Designing a nanobody against ribosome hibernation promoting factor

An exposed β-strand beside a helix poses a mixed chemical problem: a binder meets backbone hydrogen-bonding groups, aromatic rings and charged side chains within one small area. Such is this site on ribosome hibernation promoting factor from Gammaproteobacteria. All structures and binding effects described here are computed, not measured.

Target sequence: MQITITDDGIKVTDALKQYILDKFKRLERITHKTTTIHITLSLENLDQVAKALVHTHGTEFYASAENESLYPAIDTLIDRIEQQINKHKQKIKEKRHDRSEKYGPEESKEL

Starting nanobody: QVQLVESGGSLVQPGGSLRLSCAASGRTSSIYIVGWFRQAPGKEREFVAAIPDGINKPNYADSAKGRFTLSRDNTKNTVYLQMNSLKPDDTAVYYCAANAQGVILRDDDSYDYWGQGTQVTVSS

The two are predicted to dock like this:
């Protein structure tokens, strides 16, 4: 998993960087080793904004979150990315189940 | 609420060019991605291109690479799709779509807001 952090108008301390890295580590269970993550942190008006583009499972996931404080924005961002990855994995699982149900093991046994 | 309006669809000859526009209005500060999809008669809606806000990584379907270009004018809350070297197979209704929180870029089911569409016809 490769993570890149870009900022625009926000000071990225070592503590903030470590927080982001530790929180995004949660995604390792549902992603590939070759997963890439691009994170942008910015100040837009009075809101702290966090954005992520994640490439994994042969597709791209994008989310954005904003809050008056950066740590809650990052927490929300990660939850949104995780939800989209799980939704995608569930959609693929349901597609396989539908195929198996139509041509399942009972067909191969019966005749 | 967010409203999306596409424009620029027209009849063109093969090899021609068009520029489509997707103008957003309403609570546009909550839009973080704009995507383009198209649907030809009798076919499923398919991904064309998308551009995430704040991350300069436009994403194109294979059928669009090298011929179509996304650009954005944030001062007008408008995304443009420049279509060059148009082919009859590009004939479709083109829709812009947006999400407020998060998307699977190539999956139309993940987008919350949709325009009414603009017709592009490529014919001799």
């Amino acid at each position: 998993m490769q993570i890149t952090i870009t900022d625009d108008g926000i000071k990225v301390t070592d503590a903030l960087k470590q927080y982001i890295l530790d929180k995004f580590k949660r995604l390792e269970r549902i992603t590939h080793k070759t997963t890439t993550i691009h994170i942008t942190l910015s100040l837009e008006n009075l809101d702290q904004v966090a954005k992520a583009l994640v490439h994994t499972h042969g597709t791209e996931f994008y989310a954005s979150a904003e809050n008056e404080s950066l740590y809650p924005a990052i927490d929300t961002l990660i939850d949104r990315i995780e939800q989209q990855i799980n939704k995608h994995k569930q959609k693929i699982k349901e597609k396989r189940h539908d195929r198996s149900e139509k041509y399942g093991p009972e067909e191969s046994k019966e005749l | 609420q967010v409203q999306l309006v596409e424009s620029g669809g027209s009849l063109v000859q093969p090899g021609g060019s068009l520029r489509l526009s997707c103008a957003a209005s309403g609570r546009t500060s909550s839009i973080y991605i704009v995507g383009w999809f198209r649907q030809a008669p009798g076919k499923e809606r398919e991904f064309v291109a998308a551009i995430p806000d704040g991350i300069n990584k436009p994403n194109y379907a294979d059928s669009a690479k090298g011929r179509f270009t996304l650009s954005r004018d944030n001062t007008k809350n408008t995304v443009y799709l420049q279509m060059n070297s148009l082919k009859p197979d590009d004939t479709a209704v083109y829709y812009c779509a947006a999400n407020a929180q998060g998307v699977i870029l190539r999956d139309d089911d993940s987008y919350d807001y949709w325009g009414q569409g603009t017709q592009v016809t490529v014919s001799s």

Numbering runs sequentially along each chain, without an antibody scheme. Substitutions are always in the nanobody, and each trial is compared with the parent sequence, the best design up to that point.

Trial 1 makes Q101→N and R106→T in CDR3. Q101 pairs its backbone with target S64 and rests against target R80, while R106 forms a salt bridge with target E60. Predicted affinity decreases. N101 keeps the glutamine's contacts, but T106 finds no lasting partner, so the lost bridge may contribute.

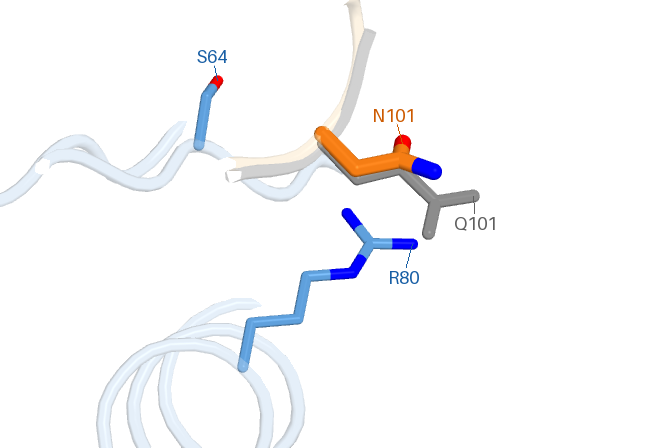
Q101→N beside target S64 and R80, with the old side chain gray, the new one orange and target residues blue. Dashes in these pictures mark polar contacts in a single prediction; the text counts only contacts that most of the models share.

Trial 2 combines D53→N in CDR2 with I104→L in CDR3. D53 pairs with the charge of target K51 and hydrogen-bonds through its backbone to target Y62; I104 lies against target F61 and H88. Predicted affinity decreases sharply, and the complex cannot be modelled reliably. Both substitutions look conservative, yet one removes a charge and the other moves a branch point.

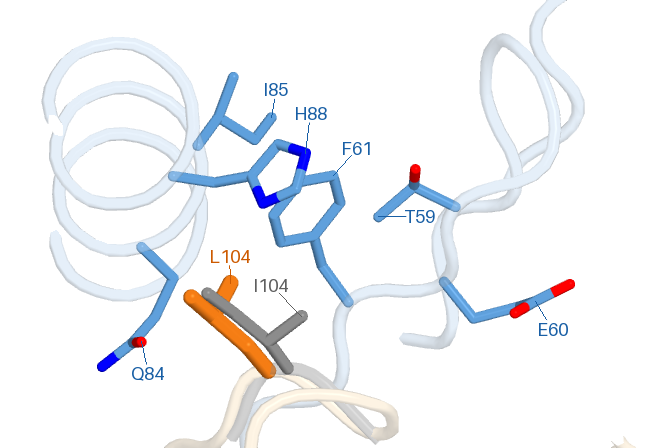
I104→L near target F61, Q84 and H88.

Trial 3 changes the same residues, with D53→W and I104→T. Here predicted affinity decreases. W53 only grazes target K51 and Y62, and T104 keeps target F61 but loses H88. A missing charge pair and less nonpolar surface are both plausible costs.

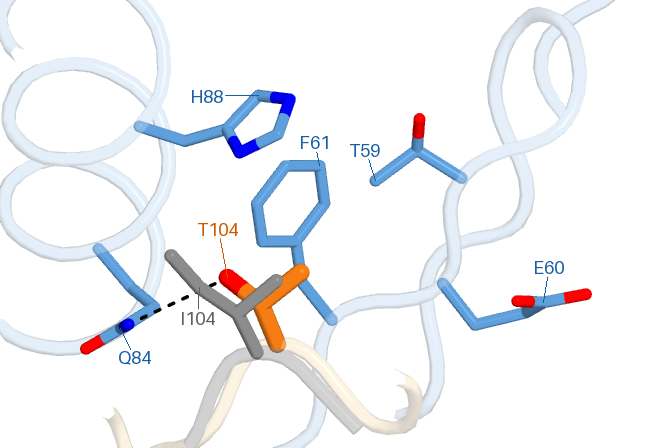
I104→T near target F61 and H88.

Trial 4 introduces G54→K and N59→S in CDR2, where the glycine backbone hydrogen-bonds to target T40 and the asparagine rests on target E60. The result is a decrease in predicted affinity. K54 trades the T40 bond for a salt bridge to target E44 and contact with K51, while S59 hydrogen-bonds to E60. New polar contacts may not repay the cost of shedding water.

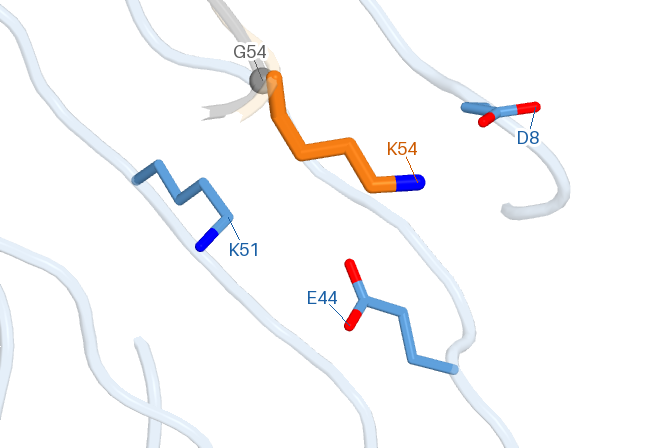
G54→K with target D8, E44 and K51.

Trial 5 pairs P52→Y, at a CDR2 proline lying on target L53 and Y62, with I104→R, at the isoleucine against target F61 and H88. Predicted affinity decreases greatly, leaving no dependable pose. Tyrosine may crowd the proline's space, and arginine brings positive charge toward an already basic helix.

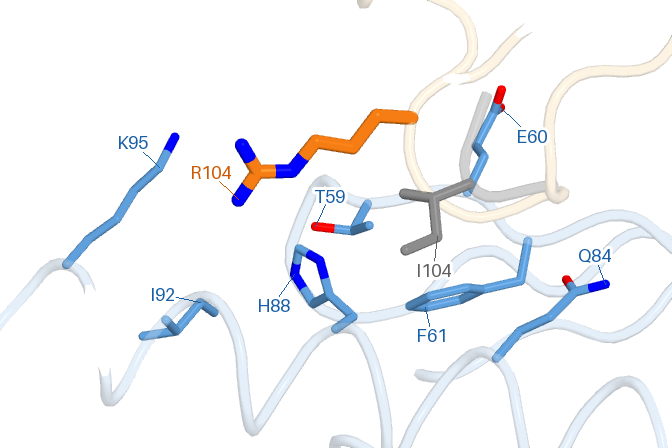
I104→R near target F61, H88 and K95.

Trial 6 makes Y32→H and L105→H. In CDR1, Y32 touches target K51, Y62 and S64 and hydrogen-bonds to Y62 and E66. In CDR3, L105 covers target L53, E60, F61 and Y62 and pairs its backbone with E60. A large decrease in predicted affinity follows, with the binder's placement uncertain. Polar histidine probably suits the leucine's largely nonpolar surroundings poorly, though either change could be responsible.

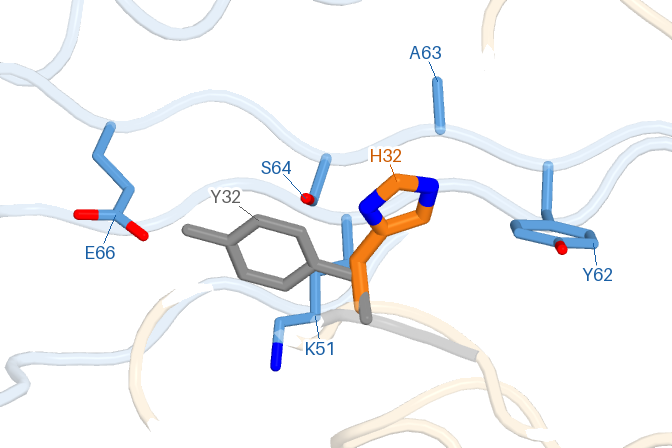
Y32→H among target K51, Y62, S64 and E66.

Trial 7 tests G54→Q, at the glycine bonded to target T40, and S110→Y, at a CDR3 serine that just brushes target Q84. Predicted affinity decreases steeply, and no reliable complex emerges. Both add bulk, which could disturb the loops.

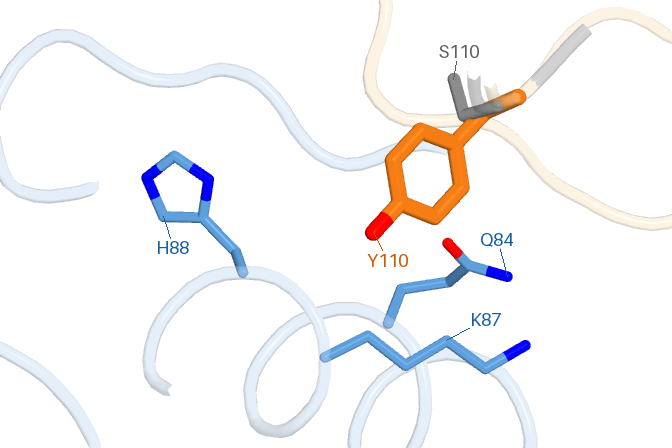
S110→Y near target Q84, K87 and H88.

Trial 8 applies Y32→I and P52→W to residues that both lean on target Y62. Predicted affinity decreases greatly, without a trustworthy pose. Isoleucine lacks the tyrosine's hydroxyl, and tryptophan may be too large for the proline's place.

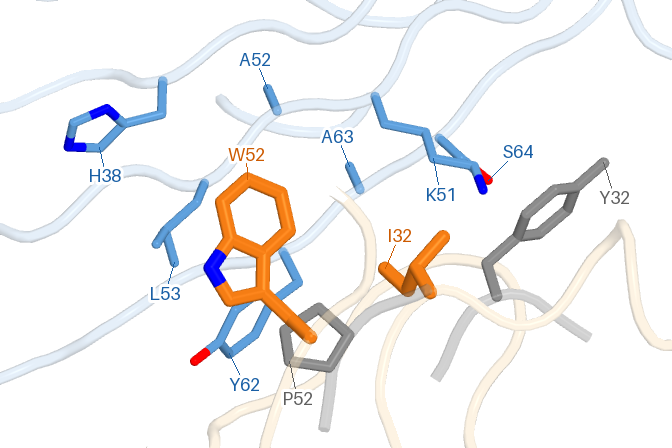
Y32→I and P52→W around target K51, L53 and Y62.

Trial 9 combines D53→W, at the partner of target K51, with K57→H, at a CDR2 lysine lying across target H38 and L53. Predicted affinity decreases. W53 makes no persistent contact, H57 merely skims L53, and the hydrogen bonds to target E66 and T40 disappear. CDR2 seems to loosen its hold on the sheet.

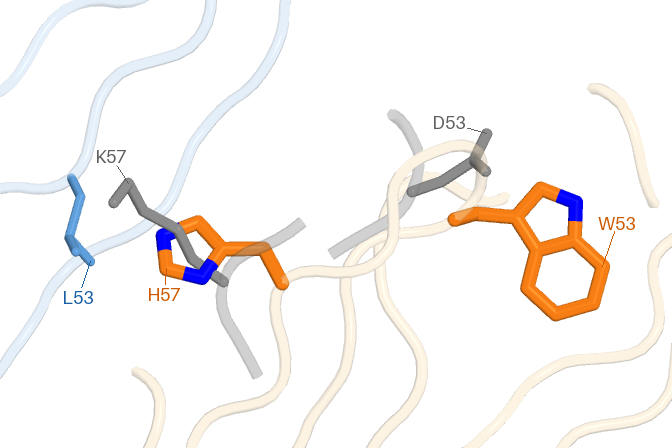
D53→W and K57→H near target L53, with the old binder overlaid on the new pose.

Trial 10 makes Y32→D, at the tyrosine spanning target K51, Y62, S64 and E66, and N59→T, beside target E60. Predicted affinity increases, and this design becomes the parent sequence. D32 forms a salt bridge with K51 and hydrogen-bonds to Y62 and S64, while the binder's T59 stays on E60. R106 gains contact with the target's T59, and D53 loses its bond to Y62. A small carboxylate plausibly complements this lysine and these hydroxyls, although the threonine may share the credit.

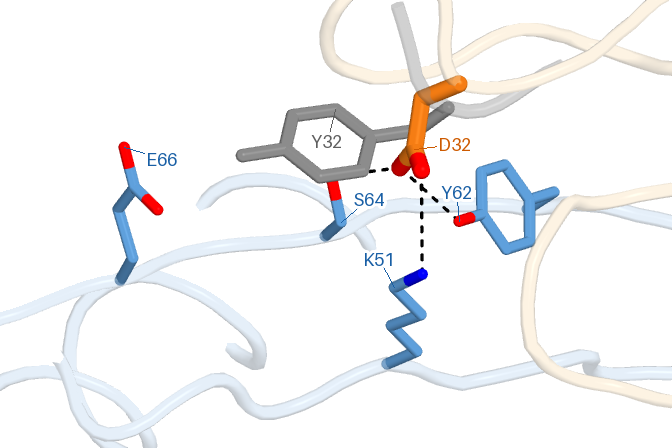
Y32→D among target K51, Y62, S64 and E66.

Trial 11 introduces S30→R and I31→W at CDR1 positions with no lasting target contact. Predicted affinity increases, and both pass into the parent sequence. R30 forms a salt bridge with target E66, while W31 has no stable partner. R106 shifts from target T59 to the backbone of target G58, and D32 loses its K51 bridge and Y62 hydrogen bond. With one bridge traded for another, the contacts do not clearly explain the gain.

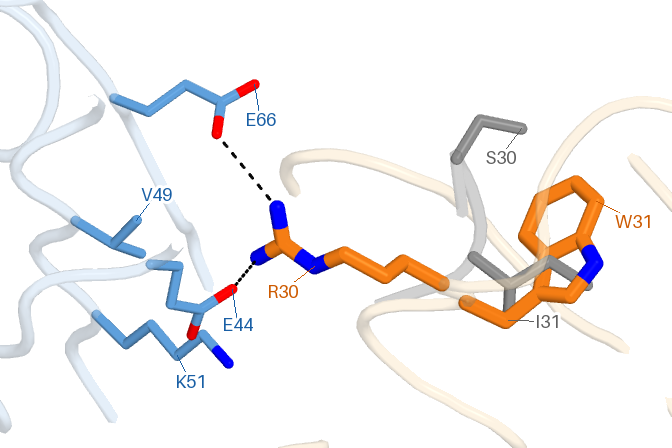
S30→R and I31→W near target E44, V49, K51 and E66, with the old binder overlaid on the new pose.

Trial 12 makes R30→N, at the arginine paired with target E66, and V103→A, at a CDR3 valine whose backbone pairs with target Y62. Predicted affinity increases, so both substitutions join the parent sequence. N30 has no regular partner, and A103 keeps the backbone bond. D32 recovers its K51 bridge and Y62 bond, and I104 reaches target K87, though the P52 contact with target L53 and the R106 bond to G58 lapse. Smaller side chains may let the loops settle more closely.

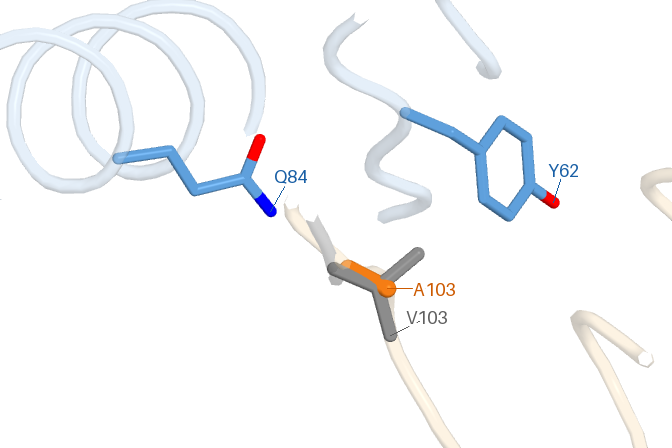
V103→A beside target Y62 and Q84.

Trial 13 tests I33→R, at a CDR1 residue on target Y62, with I104→T, now against target F61, Q84, K87 and H88. Predicted affinity decreases sharply, and the pose is unresolved. Threonine at 104 still allows a pose in trial 3, which casts suspicion on the charged R33, though the parent sequence differs.

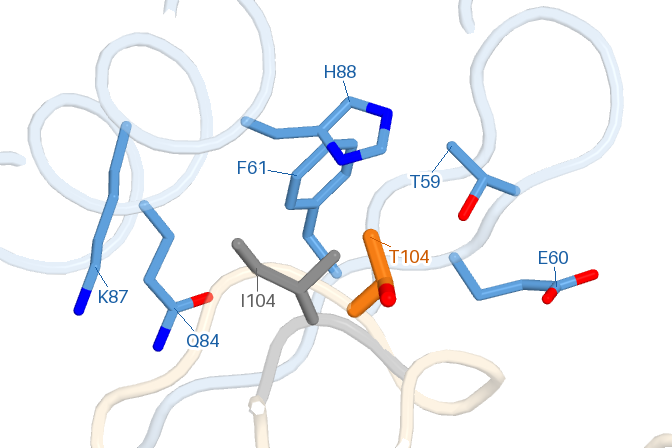
I104→T near target F61, Q84, K87 and H88.

Trial 14 combines Q101→G with A103→V. These residues pair their backbones with target S64 and Y62 respectively, and Q101 now also hydrogen-bonds to target R80. Predicted affinity decreases. The backbone pairing survives, but the R80 contacts vanish and I104 leaves target K87. Glycine's flexibility and valine's bulk may each contribute.

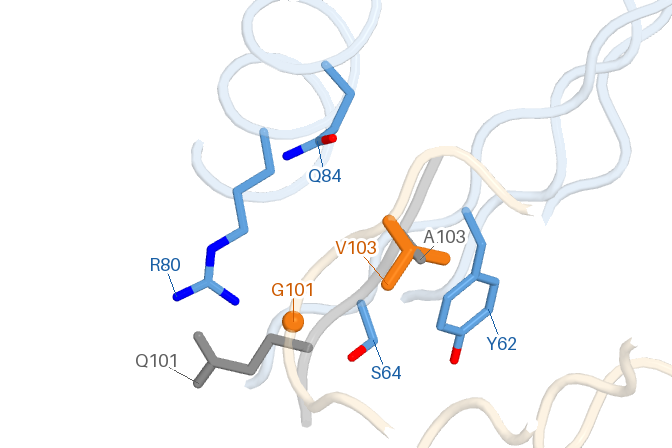
Q101→G and A103→V with target Y62, S64, R80 and Q84.

Trial 15 makes N30→R, at a residue without a regular partner, and D32→F, at the aspartate engaging target K51, Y62 and S64. The outcome is a decrease in predicted affinity. R30 bridges to target E44 and W31 meets target V49 and E66, but F32 holds no contact. These gains apparently cannot replace the aspartate's polar network.

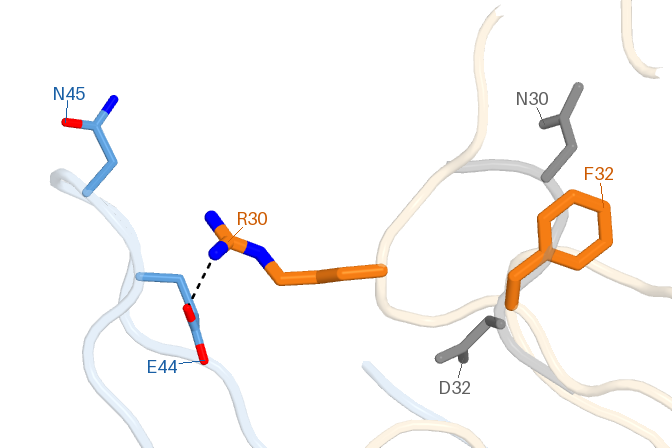
N30→R and D32→F near target E44 and N45, with the old binder overlaid on the new pose.

Trial 16 introduces A100→Q, at a CDR3 residue with no persistent contact, and A103→R, at the backbone partner of target Y62. Predicted affinity decreases. Q100 stays unengaged, and R103 keeps only the backbone bond. CDR2 regains some contacts, but D32 loses its salt bridge and hydrogen bonds, suggesting that added bulk shifts the neighboring loops.

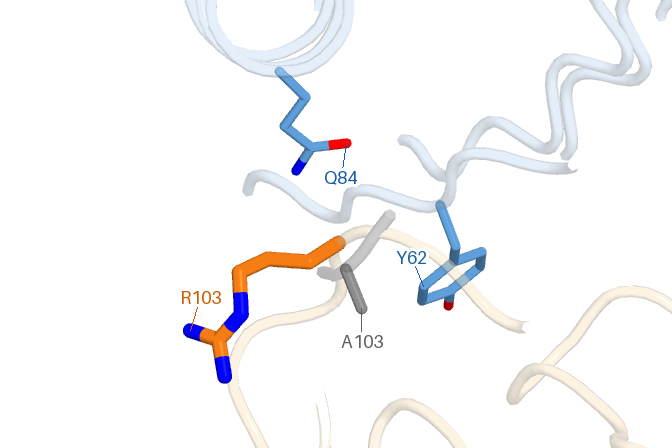
A103→R beside target Y62 and Q84.

Trial 17 pairs Q101→N, at the contact with target S64 and R80, with R106→S, at the bridge to target E60. Predicted affinity is essentially unchanged, and the parent sequence stays. N101 keeps the backbone pairing and R80 packing without the R80 hydrogen bond, S106 only grazes target T59, and I55 and L105 lose some packing. The E60 bridge thus looks dispensable here, and the contacts do not explain the difference from trial 1.

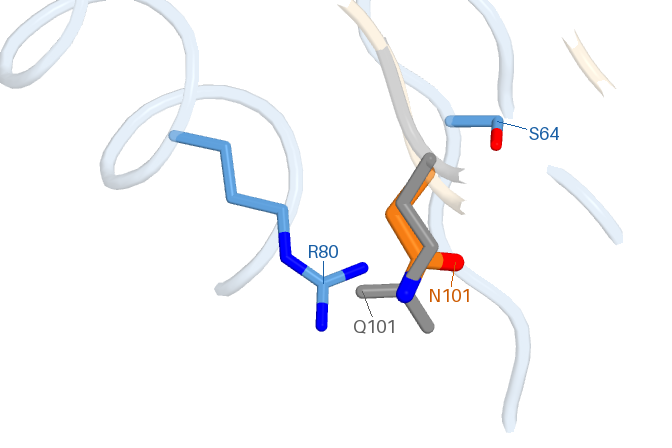
Q101→N beside target S64 and R80.

Trial 18 applies I33→F and P52→S to residues that both rest on target Y62. Predicted affinity decreases greatly. Both new residues still touch Y62, while I55 loses it and the A100 backbone bonds to target S64. These modest shifts hardly explain so large an effect; the proline's rigidity may matter.

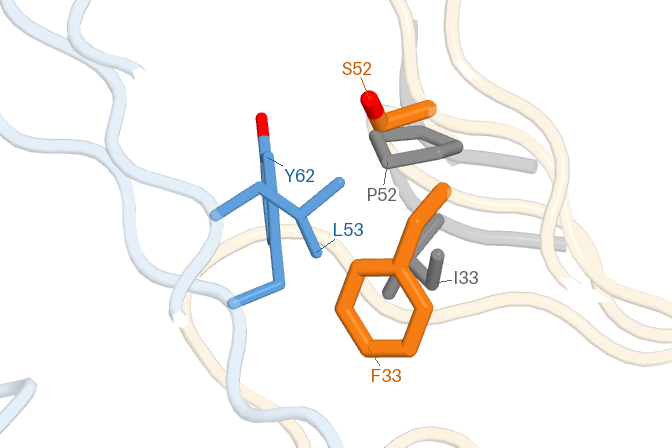
I33→F and P52→S near target L53 and Y62.

Trial 19 makes A100→T, at the unengaged alanine, and L105→P, at the leucine covering target L53, E60, F61 and Y62. Predicted affinity decreases. T100 just brushes target S64, P105 retains packing only with E60 and F61, and D32 loses its K51 bridge. Proline has no amide hydrogen, which probably explains the lost backbone pairing with E60.

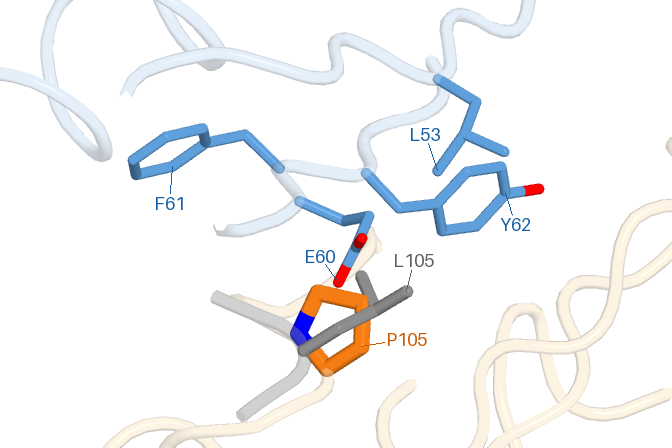
L105→P among target L53, E60, F61 and Y62.

The best design overall comes from trial 12 and carries S30→N, I31→W, Y32→D, N59→T and V103→A. Its predicted affinity is far higher than that of the start, and its interface is modelled with confidence.

Final nanobody: QVQLVESGGSLVQPGGSLRLSCAASGRTSNWDIVGWFRQAPGKEREFVAAIPDGINKPTYADSAKGRFTLSRDNTKNTVYLQMNSLKPDDTAVYYCAANAQGAILRDDDSYDYWGQGTQVTVSS

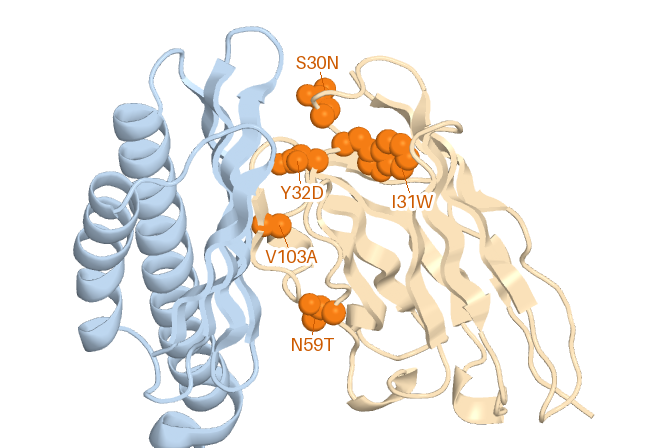
The final complex, with the target pale blue, the binder pale orange and side chains that differ from the start as orange spheres.

The predictions favor a CDR3 that runs along the target strand, with backbone at 101, 103 and 105 pairing with target S64, Y62 and E60. They favor glutamine at 101 toward target R80, a small residue at 103, isoleucine at 104 between target F61 and the helix, and leucine at 105. Nonpolar I33, P52 and I55 surround target Y62, and aspartates at 32 and 53 complement target K51. Binder I55, D107 and D109 go untested, but the two aspartates pair with target K91 in both the starting and final models.

Because substitutions come in pairs, individual assignments remain inferences. With that limit, the predictions argue against replacing P52 or I104, enlarging G54, removing the acids near target K51, or putting histidine or proline at 105. An extra salt bridge at the rim appears to be no substitute for these central contacts.